Scientist: How does a nanobody cover a site that mixes greasy aromatic rings with charged side chains and exposed backbone, which need polar partners once water is displaced? The target is a TlpA family protein disulfide reductase from Fulvivirgaceae.

The target sequence is MIKKITFIAGIFFAMFFDVNAQESVEIIKFDRLESLINDKEGKVKIINFWATWCGPCVKELPHFEAAREEFSGKVSVNLISLDFADQLSKVNRFVQKKALKSDIYLLDEIDYNSWIDKVDKSWTGAIPATLIINEKTGERKFVESELEEKELYSLIQDFLSKS

The starting nanobody is EVQLVESGGGLVQPGGSLRLSCAASGFTDDSYMESWVRQAPGKGLEWVSYINTEDGETNYADSVKGRFTISRDNSKNTLYLQMNSLRAEDTASYYCARLGYGPGGPTVWGQGTLVTVSS

Colleague: We can follow the chemistry through mutations, each made on the best design so far, the template. Every structure, gain, loss and neutral result here is computed rather than measured. Numbering runs sequentially along each chain and follows no antibody scheme.

Scientist: What does L99R do in the binder's CDR3 loop?

Colleague: Leu99 rests against the target's Trp53 and Tyr112. With arginine, predicted binding is weaker. No reliable pose emerges, but a charge is probably a poor substitute for hydrocarbon between these rings.

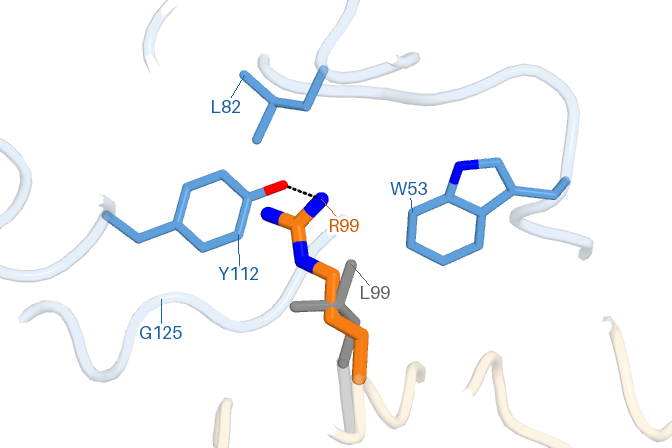
L99R near target Trp53, Leu82, Tyr112 and Gly125, with the old side chain gray, the new one orange and target residues blue. The close-ups each come from a single predicted structure, whose polar contacts are dashed; some don't hold up in repeat predictions, and the text doesn't count them.

Scientist: And Y50I, in CDR2?

Colleague: Tyr50 lies against target Phe84 and hydrogen-bonds to Lys90. The modelled interface deteriorates, and the binder's placement is uncertain. Isoleucine has neither ring nor hydroxyl, which may explain the loss.

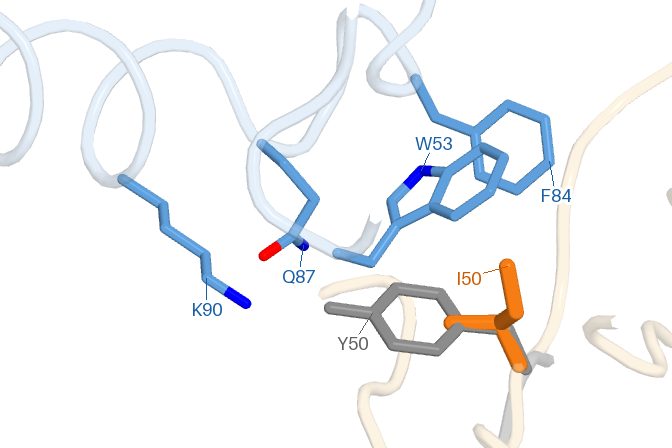
Y50I beside target Trp53, Phe84, Gln87 and Lys90.

Scientist: What about Y50E?

Colleague: It replaces the same partner of target Phe84 and Lys90, and the variant is predicted to bind more weakly. Its geometry is unresolved. Glutamate could in principle pair with lysine, but presumably cannot replace the aromatic packing.

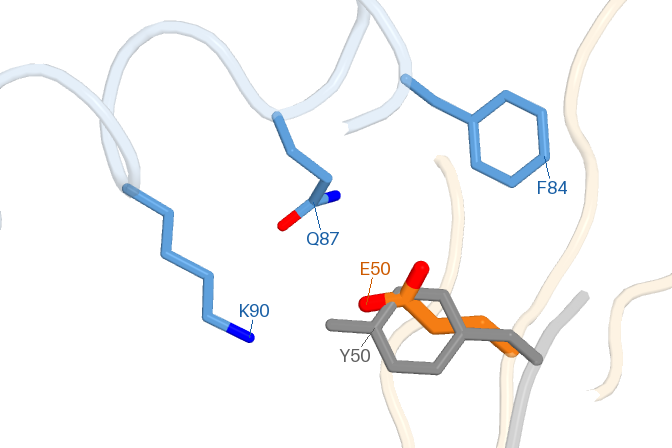
Y50E with target Phe84, Gln87 and Lys90.

Scientist: How does P106Q fare in CDR3?

Colleague: Pro106 sits against target Thr124. The modelled interface improves greatly, and this becomes the template. Gln106 only grazes Thr124 and Ala126, but hydrogen bonds appear from binder Glu54 to the target's Gly55 backbone, and from the binder's Gly105 backbone to Thr124. Removing proline's constraint may let the loop settle differently.

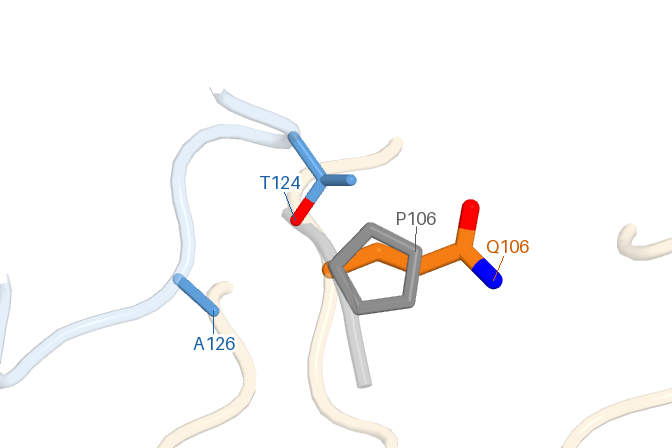
P106Q next to target Thr124 and Ala126.

Scientist: What happens with S35L in CDR1?

Colleague: Ser35 scarcely reaches target Phe84. Predicted binding is weaker with leucine. It does pack against Phe84, and binder Trp47 gains a hydrogen bond to target Asp86, but the Glu54 bond to target Gly55 disappears. The added bulk may shift the binder, trading one contact for another.

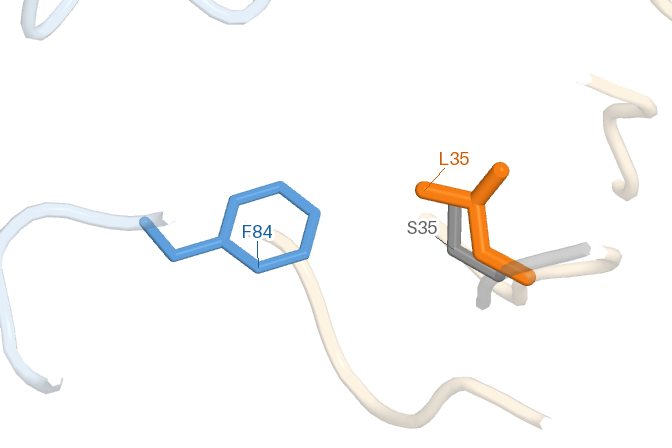
S35L beside target Phe84.

Scientist: And G105E in CDR3?

Colleague: Gly105 bonds through its backbone to target Thr124. The modelled interface deteriorates sharply, leaving no trustworthy pose. The loop may need glycine's small size or unusual backbone freedom.

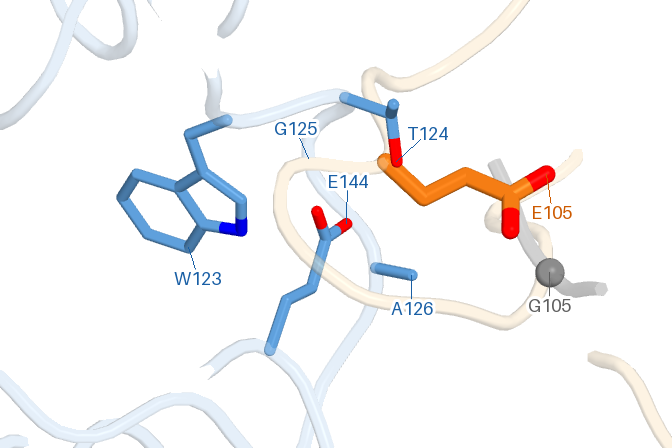
G105E laid onto the earlier design's pose, near target Trp123, Thr124, Gly125, Ala126 and Glu144.

Scientist: What about M33L and L99I together?

Colleague: Met33 in CDR1 contacts target Trp53 and Phe84, while Leu99 contacts Trp53 and Tyr112. The double mutant is predicted to bind more tightly and becomes the template. Both new residues keep the same partners, so a better hydrophobic fit is plausible, though neither mutation can be credited alone.

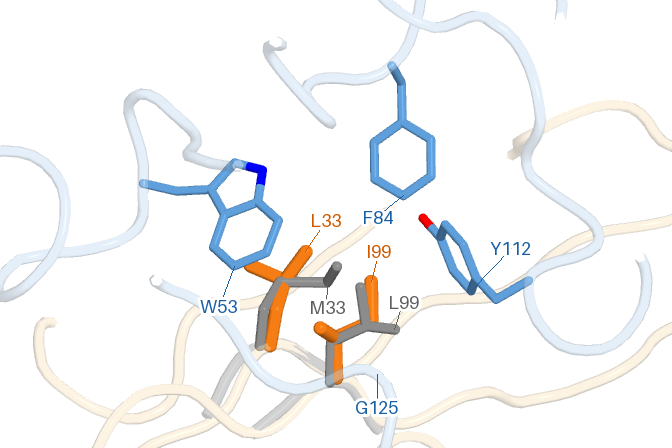
L99I and M33L among target Trp53, Phe84, Tyr112 and Gly125.

Scientist: How does the round with Y50W and T107M go?

Colleague: Tyr50 now meets target Trp53 as well as Phe84 and Lys90. Thr107 in CDR3 leans on target Tyr112, pairs backbone to backbone with Thr124, and hydrogen-bonds to the Gly125 backbone. Predicted binding is much weaker, with no dependable pose. Both replacements are larger and remove a hydroxyl, so either or both could be responsible.

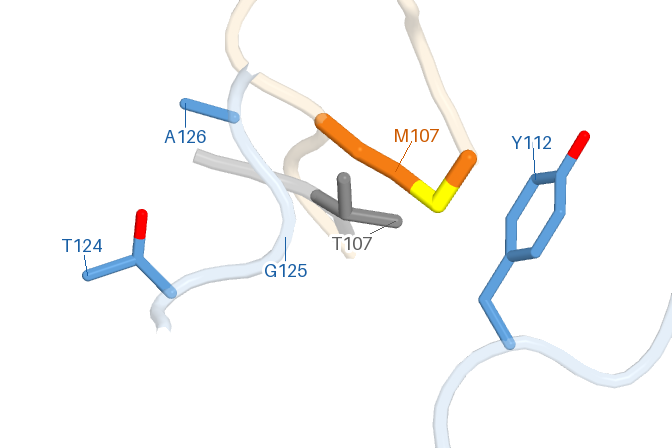
T107M near target Tyr112, Thr124, Gly125 and Ala126.

Scientist: What does N59I do in CDR2?

Colleague: Asn59 rests on target Gln87. Predicted binding is essentially unchanged, and the template keeps asparagine. Isoleucine makes the same contact, suggesting that the amide matters little here.

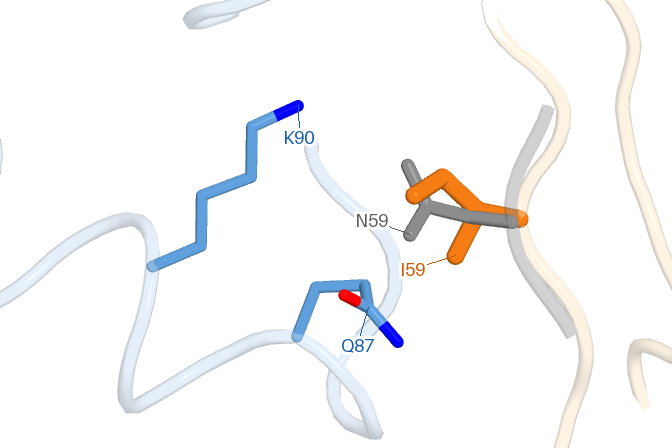
N59I with target Gln87 and Lys90.

Scientist: And G100Y in CDR3?

Colleague: In this template, Gly100 lightly brushes target Ala126 and Ile127. The modelled interface deteriorates. Tyrosine adds no real packing, and binder Thr107 loses its bond to the target's Gly125 backbone, perhaps because accommodating the ring disturbs the loop.

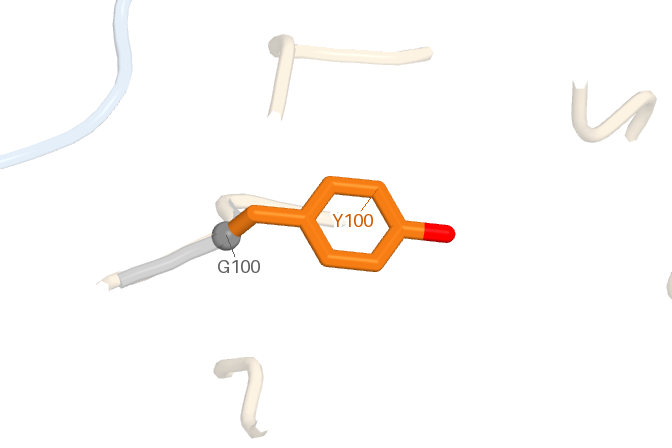
G100Y, with no target residue close enough to be drawn.

Scientist: What comes of G105A?

Colleague: Gly105 supplies that backbone bond to target Thr124. The alanine variant is predicted to bind more weakly. Ala105 only skims Thr124 and Ala126, without the bond, and binder Tyr50 loses its packing with target Trp53. Taken with glutamate, this suggests that even a small side chain is awkward here.

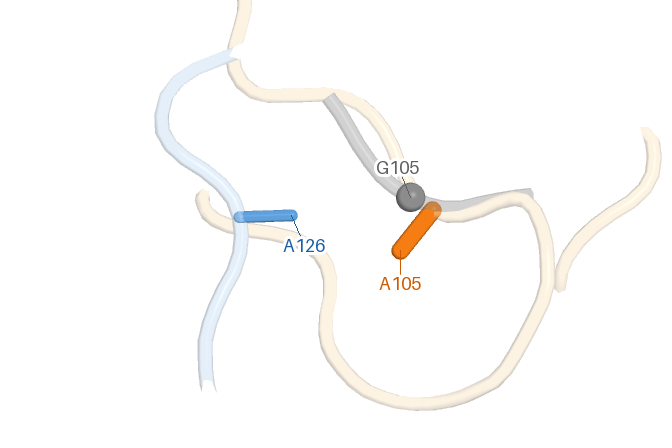
G105A beside target Ala126.

Scientist: How about T107K?

Colleague: Thr107 touches target Tyr112 and bonds to the backbone of Thr124 and Gly125. With lysine, predicted binding is weaker. It lies against target Tyr112, Ile116 and Gly125, but the hydrogen bonds are gone, and the extra packing apparently cannot repay them.

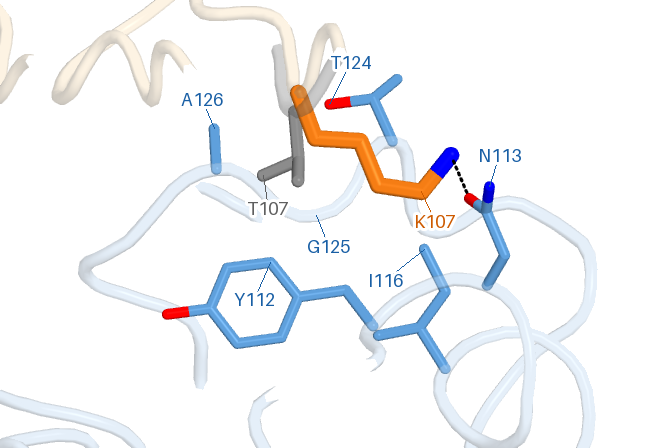
T107K among target Tyr112, Asn113, Ile116, Thr124, Gly125 and Ala126.

Scientist: What does Y101K do in CDR3?

Colleague: Tyr101 nestles against target Trp53, Cys54, Pro56 and Ile127. The modelled interface deteriorates severely, and the binder cannot be placed with confidence. This largely nonpolar patch probably suits a broad ring better than a flexible, charged chain.

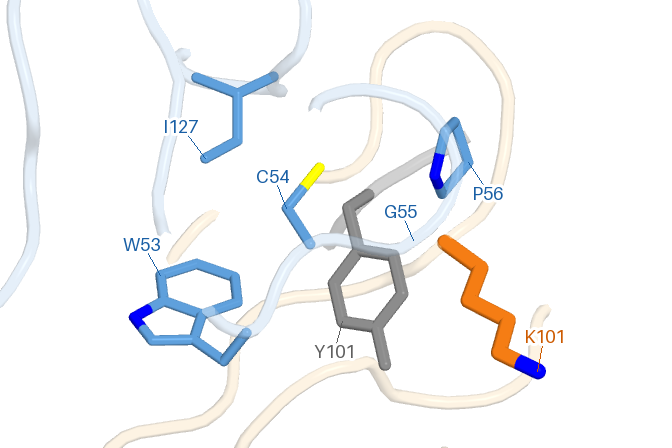
Y101K near target Trp53, Cys54, Gly55, Pro56 and Ile127.

Scientist: And G102S, next door?

Colleague: Gly102 makes a backbone-to-backbone hydrogen bond with target Ile127. Predicted binding is stronger, so serine joins the template. It keeps that bond, contacts target Ala126, Pro128 and Glu144, and hydrogen-bonds to the backbone of Pro128 and Ser145. Binder Tyr101 gives up its Ile127 packing but gains a bond to the target's Trp53 backbone. The small hydroxyl likely satisfies exposed backbone groups without crowding them.

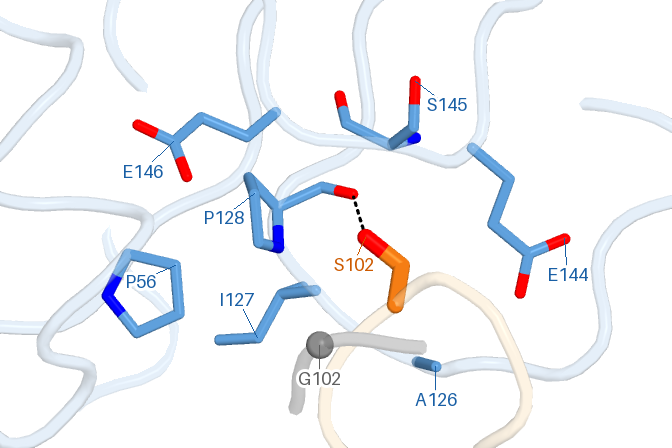
G102S with target Pro56, Ala126, Ile127, Pro128, Glu144, Ser145 and Glu146.

Scientist: What about the round combining Y101E and Q106N?

Colleague: Tyr101 covers target Trp53, Cys54 and Pro56 and bonds to the Trp53 backbone, while Gln106 hardly meets Thr124 and Ala126. The variant is predicted to bind far more weakly and has no well-defined pose. Losing the ring is the likelier cause, given Y101K, but this round cannot separate the two mutations.

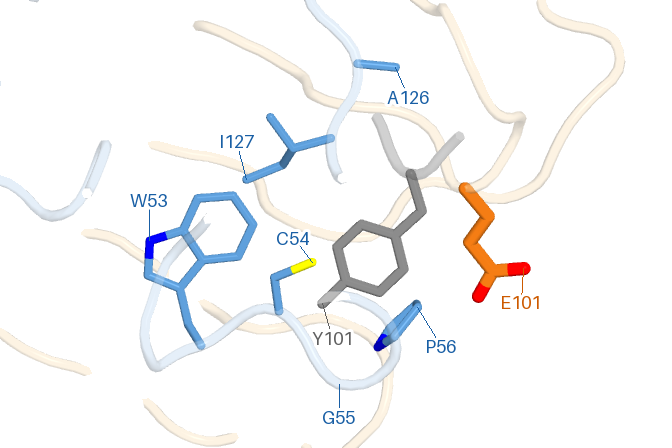
Y101E laid onto the earlier design's pose, near target Trp53, Cys54, Gly55, Pro56, Ala126 and Ile127.

Scientist: How does Y50L fare?

Colleague: Tyr50 still contacts target Phe84 and bonds to Lys90. The modelled interface deteriorates. Leucine retains the Phe84 contact but loses the hydrogen bond, suggesting that hydrophobic packing alone is not enough here.

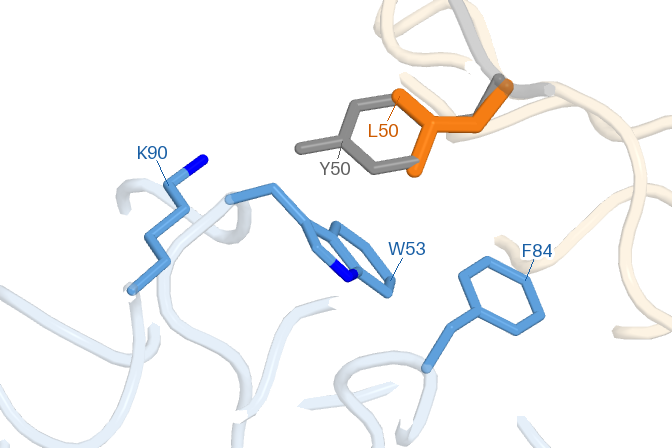
Y50L beside target Trp53, Phe84 and Lys90.

Scientist: Which design comes out best overall?

Colleague: The one carrying M33L, L99I, G102S and P106Q, which has a confidently modelled interface and is predicted to bind far more tightly than the start.

Its sequence is EVQLVESGGGLVQPGGSLRLSCAASGFTDDSYLESWVRQAPGKGLEWVSYINTEDGETNYADSVKGRFTISRDNSKNTLYLQMNSLRAEDTASYYCARIGYSPGGQTVWGQGTLVTVSS

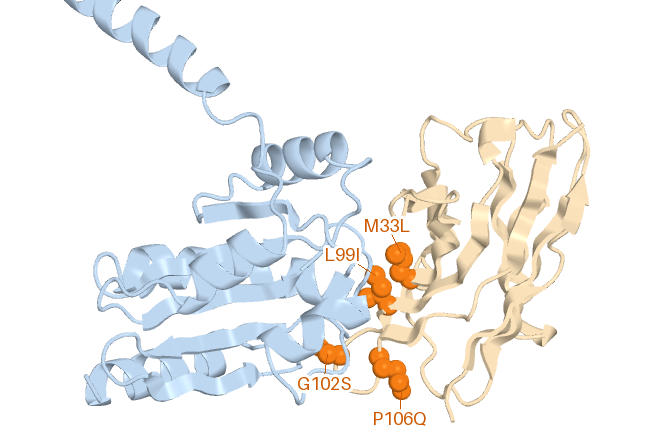
The whole final complex, with the target pale blue, the binder pale orange and the side chains that differ from the start as orange spheres.

Scientist: So what does this target want from a binder?

Colleague: The predictions favor nonpolar cover for its aromatic residues, with binder Leu33 and Ile99 against target Trp53, Phe84 and Tyr112. They favor tyrosine at binder positions 50 and 101, where it combines packing with a hydrogen bond. Framework residues Val37, Leu45, Trp47 and Trp109 extend the contact, while binder Asn52 and Glu54 bond to target backbone and Glu57 forms a salt bridge with target Lys90, although no mutation tests these.

Along the target's loop from Thr124 to Pro128, the predictions favor a CDR3 with small residues that allow close hydrogen bonding: glycine at 100 and 105, serine at 102 and threonine at 107. Glutamine is preferred over proline at 106, and position 59 tolerates isoleucine. They argue against putting a charge at 99, replacing either key tyrosine, adding bulk at 35, 100 or 105, and trading hydrogen bonds to the target's backbone for extra packing.